Target, a HigA2-like helix-turn-helix domain-containing protein from Aquitalea: MHHSPDPCIPSLSEDIKKSLIAELKQFVSTENEAINLGITAQQRLAILQQQTSYFTIDKLVDMVLRAGKRIHCTFEPSSR

Starting binder, an 89-residue minibinder: MKEEEYEVVILPMPKEDWIKLVRHAIRAVKNGDIEEMKKSASLLLSVFYPPDIPLSIEEVKEIRRKYLKDKGLFLKFLDEVLKIIEEAQ

Here is the predicted structure of the unmutated complex.
Amino acid sequence: MHHSPDPCIPSLSEDIKKSLIAELKQFVSTENEAINLGITAQQRLAILQQQTSYFTIDKLVDMVLRAGKRIHCTFEPSSR
Amino acid sequence: MKEEEYEVVILPMPKEDWIKLVRHAIRAVKNGDIEEMKKSASLLLSVFYPPDIPLSIEEVKEIRRKYLKDKGLFLKFLDEVLKIIEEAQ
Repeated sequence: MHHSPDPCIPSLSEDIKKSLIAELKQFVSTENEAINLGITAQQRLAILQQQTSYFTIDKLVDMVLRAGKRIHCTFEPSSR
Repeated sequence: MKEEEYEVVILPMPKEDWIKLVRHAIRAVKNGDIEEMKKSASLLLSVFYPPDIPLSIEEVKEIRRKYLKDKGLFLKFLDEVLKIIEEAQ
């Protein structure tokens, strides 16, 4: 069995998906908003229900960019 | 006022977590792990290679394809991202 290189990467990936989904919730509050952004009804429901397993990071990034938004990072202080 | 000028999605994480993601991407490129390379290119180019002008989604995807086809170019970009993160406050 091939091991993943770093076991914390899946946790970081889920955190990023949670953040992207949280932002997308603000833009798909109605069915009409989702349709105008090219987001299907199934995708909208998954976003509203915070179903991170429904999406990959690249899909979520594409939705944000298609909505005409930019993605920036900030560097939070380390807990230490 | 244009609504687009205030539409930015922020991904806050500690510097160490961003470094882990970049190092993971470097390993994926060196190992030829295509699925992880695709995920990393999508995220990291979007965050760390912001265009000076607006790009369509199709133009963004073409940039990703360029980096996915050229391992040396992708590794050079990832090394530059590490420098950006190390120099940030």

The site combines a target strand, R70 to F75, with neighboring helices bearing L12, I16, D58, D62 and L65. The binder's strand pairs with the target's through backbone hydrogen bonds, and its helices cover the surface alongside. All structures and outcomes here are model predictions, with none measured at the bench.

Each trial mutates the parent sequence, the best design so far, and is ranked against it. Mutations are always in the binder, and target residues are labeled as such.

## Trial 1: L11I, E16L, R64S

Strand residue L11 packs against target L20 and I71. In the helices, E16 grazes target S78 and R64 forms a salt bridge with target D62. The variant ranks lower. I11 keeps its contacts and adds target I16, but L16 and S64 make no lasting contact. Lost polar interactions may contribute, though the mutations cannot be separated.

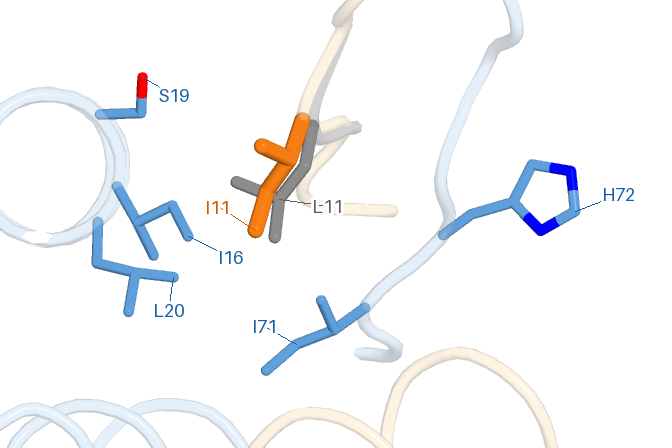
L11I beside target I16, L20 and I71, with the old side chain gray, the new one orange and target residues blue. Only one of the repeated predictions is pictured each time, with dashes for its possible hydrogen bonds; a bond that most other predictions lack is treated as absent in the text.

## Trial 2: E7P, L21F, S42Y

Loop residue E7 bonds to target K69 by charge and R70 by backbone. Helical L21 touches target L12 and I16, and S42 touches target D58. This combination ranks lower. F21 trades target L12 for I57, Y42 stays against target D58, and P7 loses both bonds. Proline lacks a backbone NH, which plausibly disrupts strand pairing.

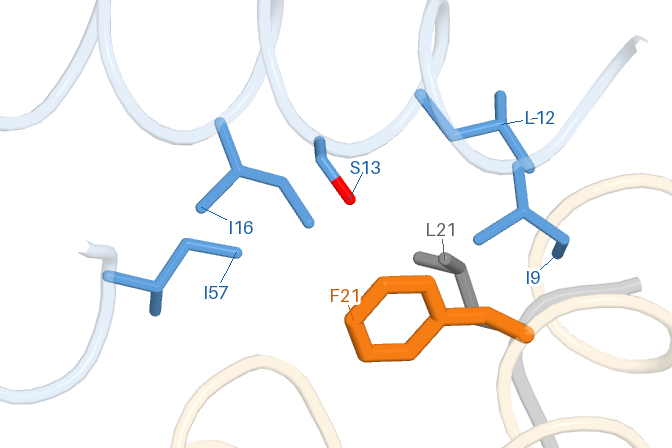
L21F with target L12, I16 and I57.

## Trial 3: I57A

I57, in the binder's third helix, rests against target D62 and L65. Alanine ranks higher and enters the parent sequence. It touches only target L65, while binder V9 gains target I71 and binder P54 gains target R70. A smaller side chain may let the surfaces settle together, even though binder R64 loses its salt bridge.

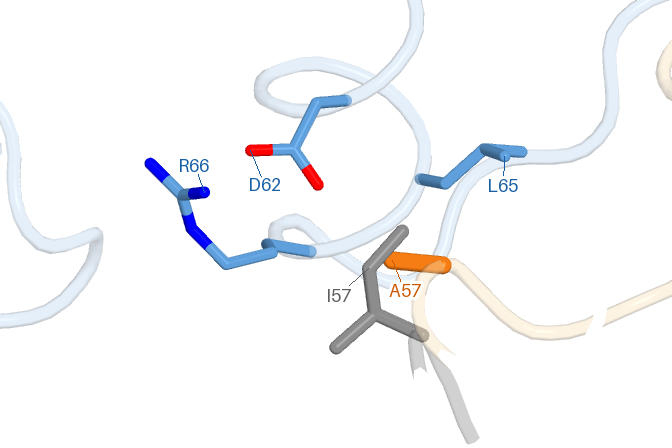
I57A with target D62, L65 and R66.

## Trial 4: I10E, M13L, D17N

On the strand, I10 touches target T74 and M13 touches target I16; helical D17 meets target L12. The result ranks lower. L13 and N17 retain those partners, but E10 only brushes the target strand. Glutamate may pack less well there than isoleucine, though any of the three could be responsible.

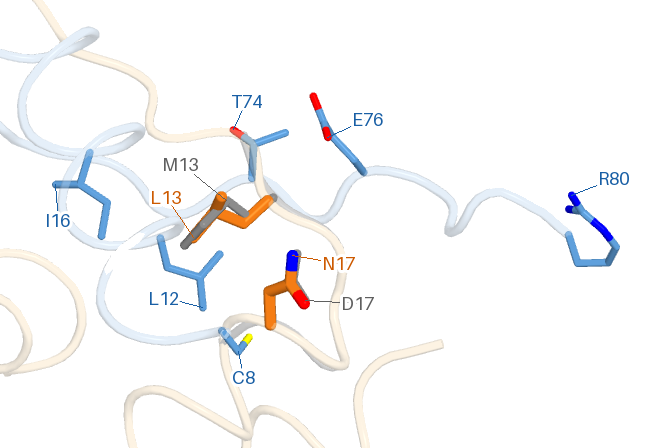
M13L and D17N with target L12, I16, T74 and E76.

## Trial 5: V8Y, M13G, S42A

Strand residue V8 lies against target H72, M13 against target I16, and S42 against target D58. Together these mutations rank lower. Y8 moves to target R70 and A42 keeps its partner. G13 preserves the backbone bonds but loses the packing, so the missing hydrophobic side chain is a reasonable suspect.

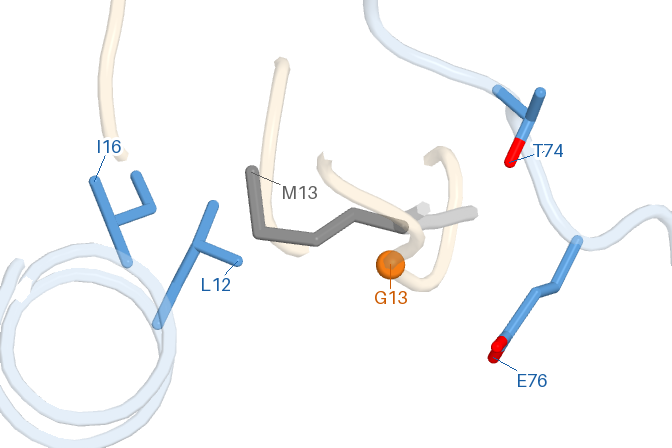
M13G with target L12, I16, T74 and E76.

## Trial 6: E7R, W18R, A57I

E7 pairs with target K69, W18 in the first helix covers target C73 and F75, and A57 meets target L65. The variant ranks far lower, and the model cannot place it reliably. One arginine would face a like charge and the other a hydrophobic patch. These seem likelier causes than isoleucine, which the starting binder accommodated.

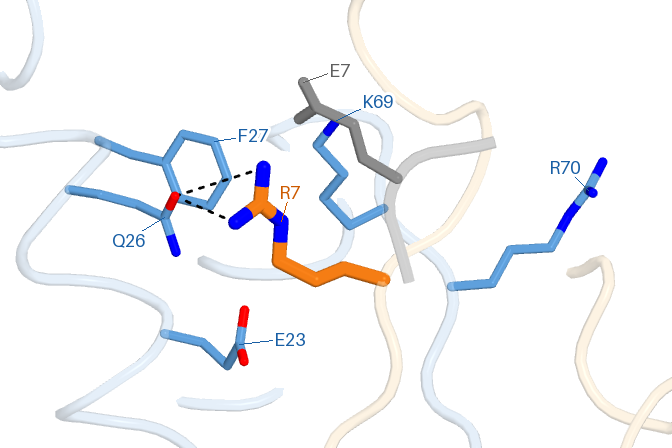
E7R with target E23, K69 and R70.

## Trial 7: I10T, W18V, P54Q

I10 contacts target T74, W18 contacts target C73 and F75, and loop residue P54 contacts target R70. The design ranks far lower. The binder shifts, T10 and Q54 contribute little, and V18 reaches only target F75. Binder M13 now touches target C73 and F75, suggesting rearrangement into space the tryptophan left.

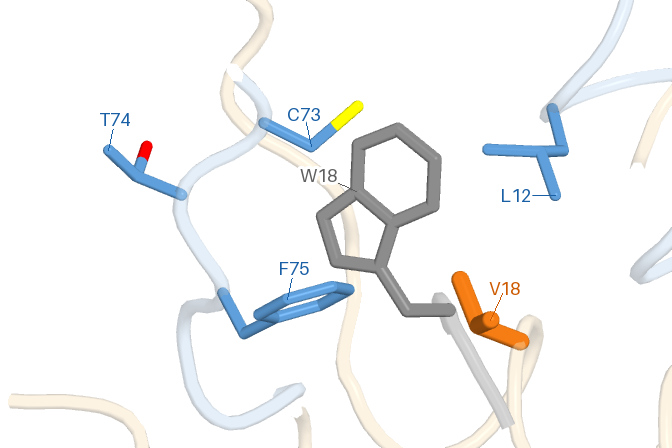
W18V with target C73, T74 and F75.

## Trial 8: M13A

M13 packs on target I16 while its backbone bonds to target T74 and E76. Alone, this mutation ranks lower. A13 keeps the backbone bonds but touches target L12 in place of I16. The side chain therefore matters, probably because methionine reaches across to the target helix.

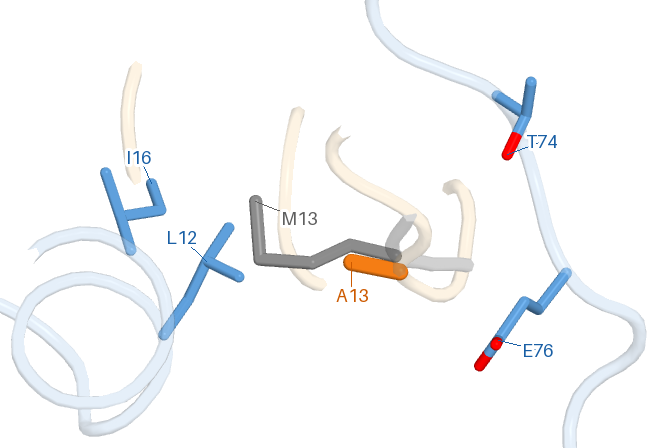
M13A with target L12, I16, T74 and E76.

## Trial 9: E7D

E7 has a salt bridge to target K69 and a backbone bond to target R70. Aspartate ranks about level with the parent sequence and is not adopted. Only the backbone bond remains, so the salt bridge appears dispensable.

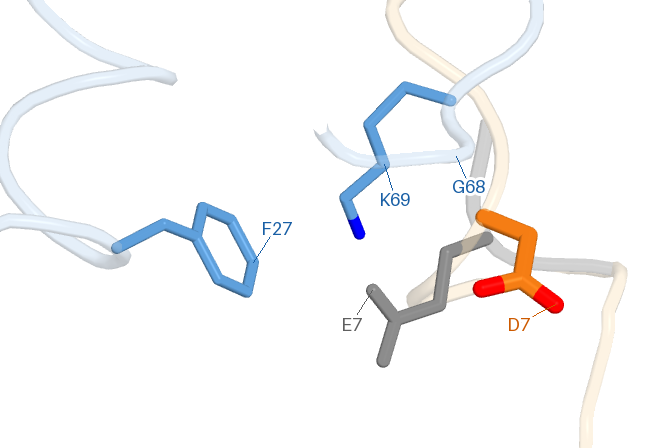
E7D with target F27, G68 and K69.

## Trial 10: M13A, L21D, L55F

M13 and L21 touch target I16 and L12, respectively, and loop residue L55 skims target L65. This variant ranks far lower. A13 keeps only backbone bonds, D21 sits against target L12, and F55 finds no stable partner. The drop exceeds that of M13A alone, perhaps because a charge now lies on a hydrophobic surface.

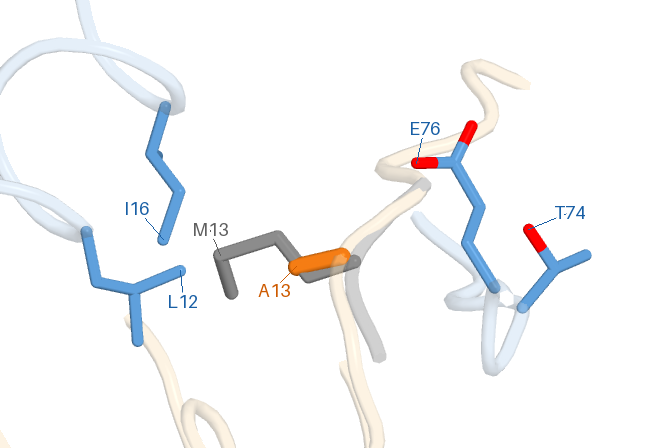
M13A with target L12, I16, T74 and E76.

## Trial 11: E7D, M13L, H24V

E7 pairs with target K69, M13 touches target I16, and H24 in the first helix touches target I9. The trio ranks lower. All three replacements keep those partners, so contacts do not explain the result. Since E7D alone changed little, suspicion falls on M13L or H24V.

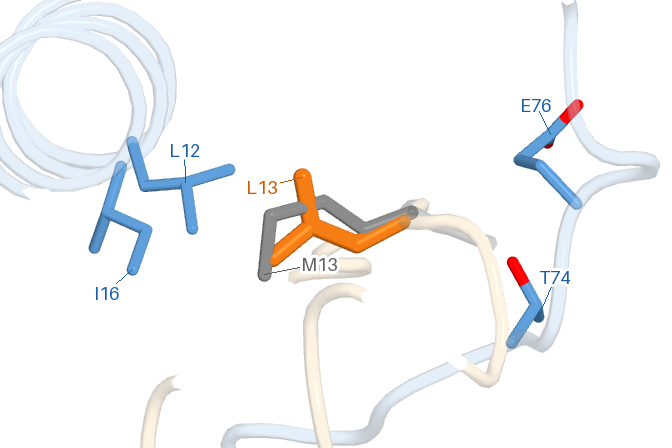
M13L with target L12, I16, T74 and E76.

## Trial 12: P12A, S46W, I53E

Strand residue P12 rests on target E76, helical S46 lightly touches target V61, L65 and I71, and loop residue I53 has no regular partner. The outcome ranks far lower. A12 keeps its contact and E53 makes none. W46 packs on target V61 and L65, but binder A57 and K61 lose interactions nearby, suggesting that tryptophan wedges the surfaces apart.

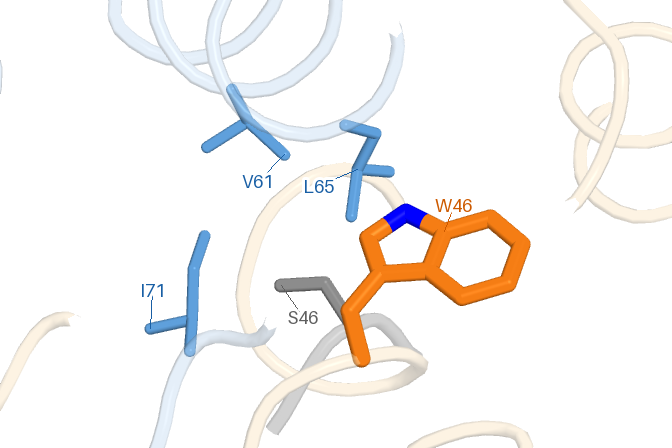
S46W with target V61, L65 and I71.

## Trial 13: V8Y, K39Q, E58K

V8 touches target H72, K39 in the second helix touches target T56, and E58 in the third makes no sustained contact. The variant ranks higher and becomes the parent sequence. Y8 spans target R70 and H72. Q39 adds target D58 and hydrogen bonds to the backbone of target I57, while K58 remains unengaged. Broader packing and the new bond may both help, but neither is isolated.

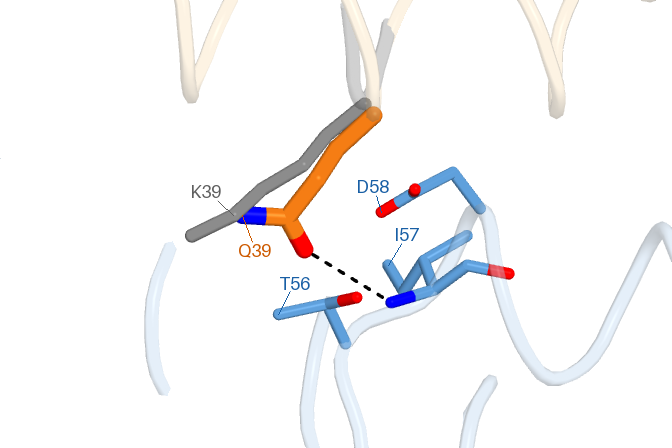
K39Q with target T56, I57 and D58.

## Trial 14: Y6F, R27Q, L43Y

Loop residue Y6 lies on target R70. In the helices, R27 has no steady partner and L43 meets target I16 and I57. This set ranks lower. Each position keeps its previous contacts, although binder R64 loses a salt bridge to target D58. The contacts offer no clear cause.

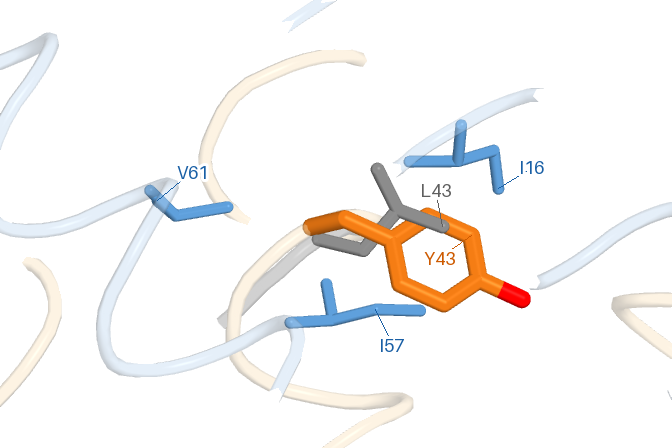
L43Y with target I16, I57 and V61.

## Trial 15: E7Y, L11Y, S42N

E7 pairs with target K69, L11 packs on target I71, and S42 touches target D58 and V61. The design ranks far lower, with no dependable binding arrangement predicted. Tyrosine's bulk and hydroxyl may suit the hydrophobic surroundings of position 11 poorly, but this is conjecture.

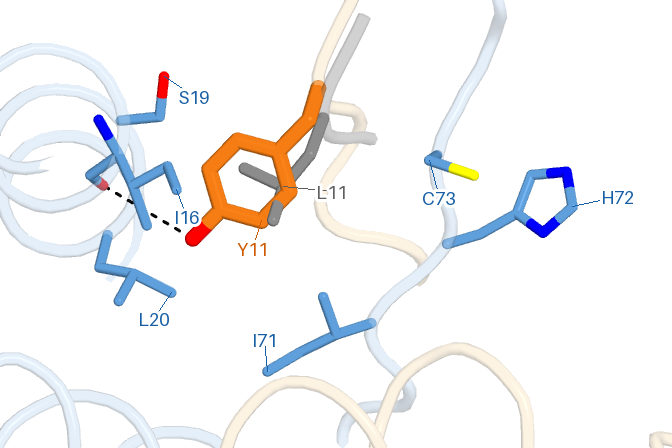
L11Y with target I16, L20 and I71.

## Trial 16: L11F, L21F, A57G

L11 meets target I71, L21 meets target L12 and I16, and A57 meets target L65. The combination ranks lower. F11 leaves target I71 for I16 and S19, F21 adds target I57, and G57 scarcely reaches target L65. The rings may fit less well than leucine, and glycine may remove useful packing or helix stability.

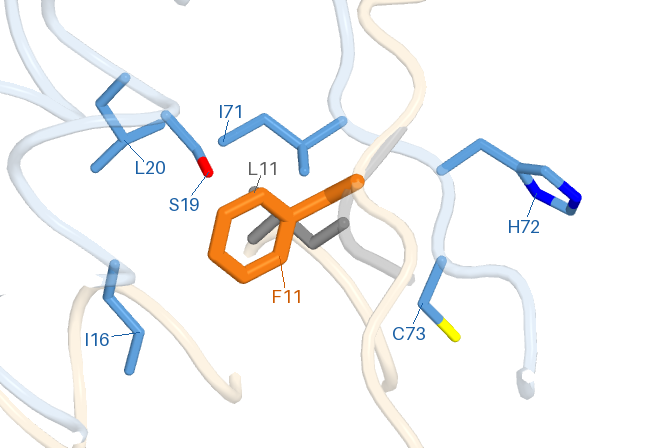
L11F with target I16, S19 and I71.

## Trial 17: L21D

L21 packs against target L12 and I16. Aspartate on its own ranks lower. It loses target I16, and binder D17 loses target L12. A short, charged side chain probably covers these hydrophobic residues poorly, consistent with trial 10.

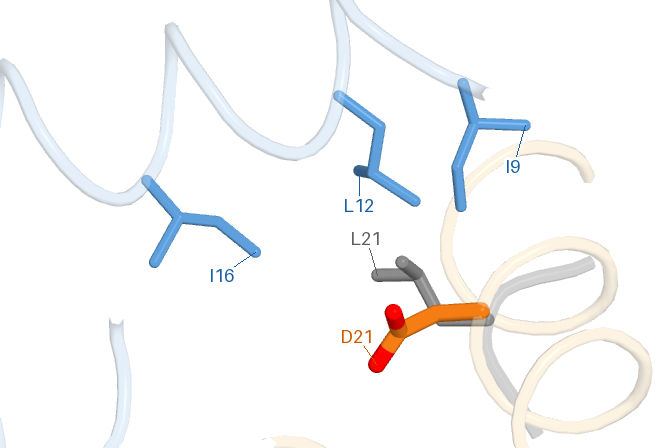
L21D with target I9, L12 and I16.

## Trial 18: P12S, K20A, S46A

P12 rests on target E76, K20 in the first helix touches target C8, and S46 grazes target V61, L65 and I71. The variant ranks higher, and all three mutations are kept. S12 adds a hydrogen bond to target T74, and binder W18 regains one to that residue's backbone. Both alanines make only light contact. Better bonding along the strand is a plausible but unisolated cause.

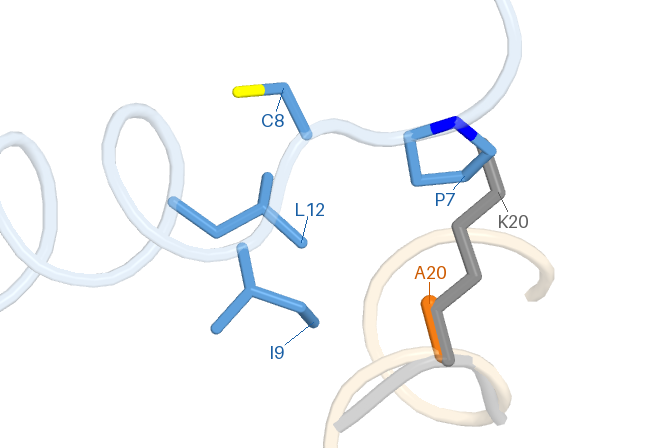
K20A with target P7, C8, I9 and L12.

## What the predictions favor

The best design carries V8Y, P12S, K20A, K39Q, S46A, I57A and E58K. It ranks far higher than the starting binder and has a confidently predicted interface.

Final sequence: MKEEEYEYVILSMPKEDWIALVRHAIRAVKNGDIEEMKQSASLLLAVFYPPDIPLSAKEVKEIRRKYLKDKGLFLKFLDEVLKIIEEAQ

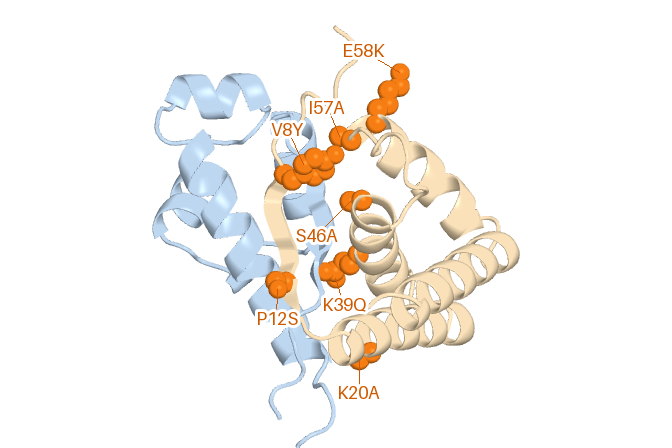
The final complex, with the target pale blue, the binder pale orange and side chains that differ from the start as orange spheres.

The predictions favor a binder strand, positions 7 to 13, paired with target R70, H72, T74 and E76. Hydrophobic side chains fill in beside it: L11 on target I71, M13 on target I16, W18 on target C73 and F75, and L21 on target L12 and I16. Single mutations support methionine at 13, leucine at 21 and alanine at 57, facing target L65; either acidic residue serves at 7.

Grouped mutations give weaker support for aromatic Y8, hydrogen-bonding S12 and Q39, and a small residue at 46. They also caution against proline or positive charge at 7, rings at 11 and 21, tryptophan at 46, and a small or charged replacement for W18. Above all, the predictions disfavor thinning the hydrophobic core of the interface or placing charge within it.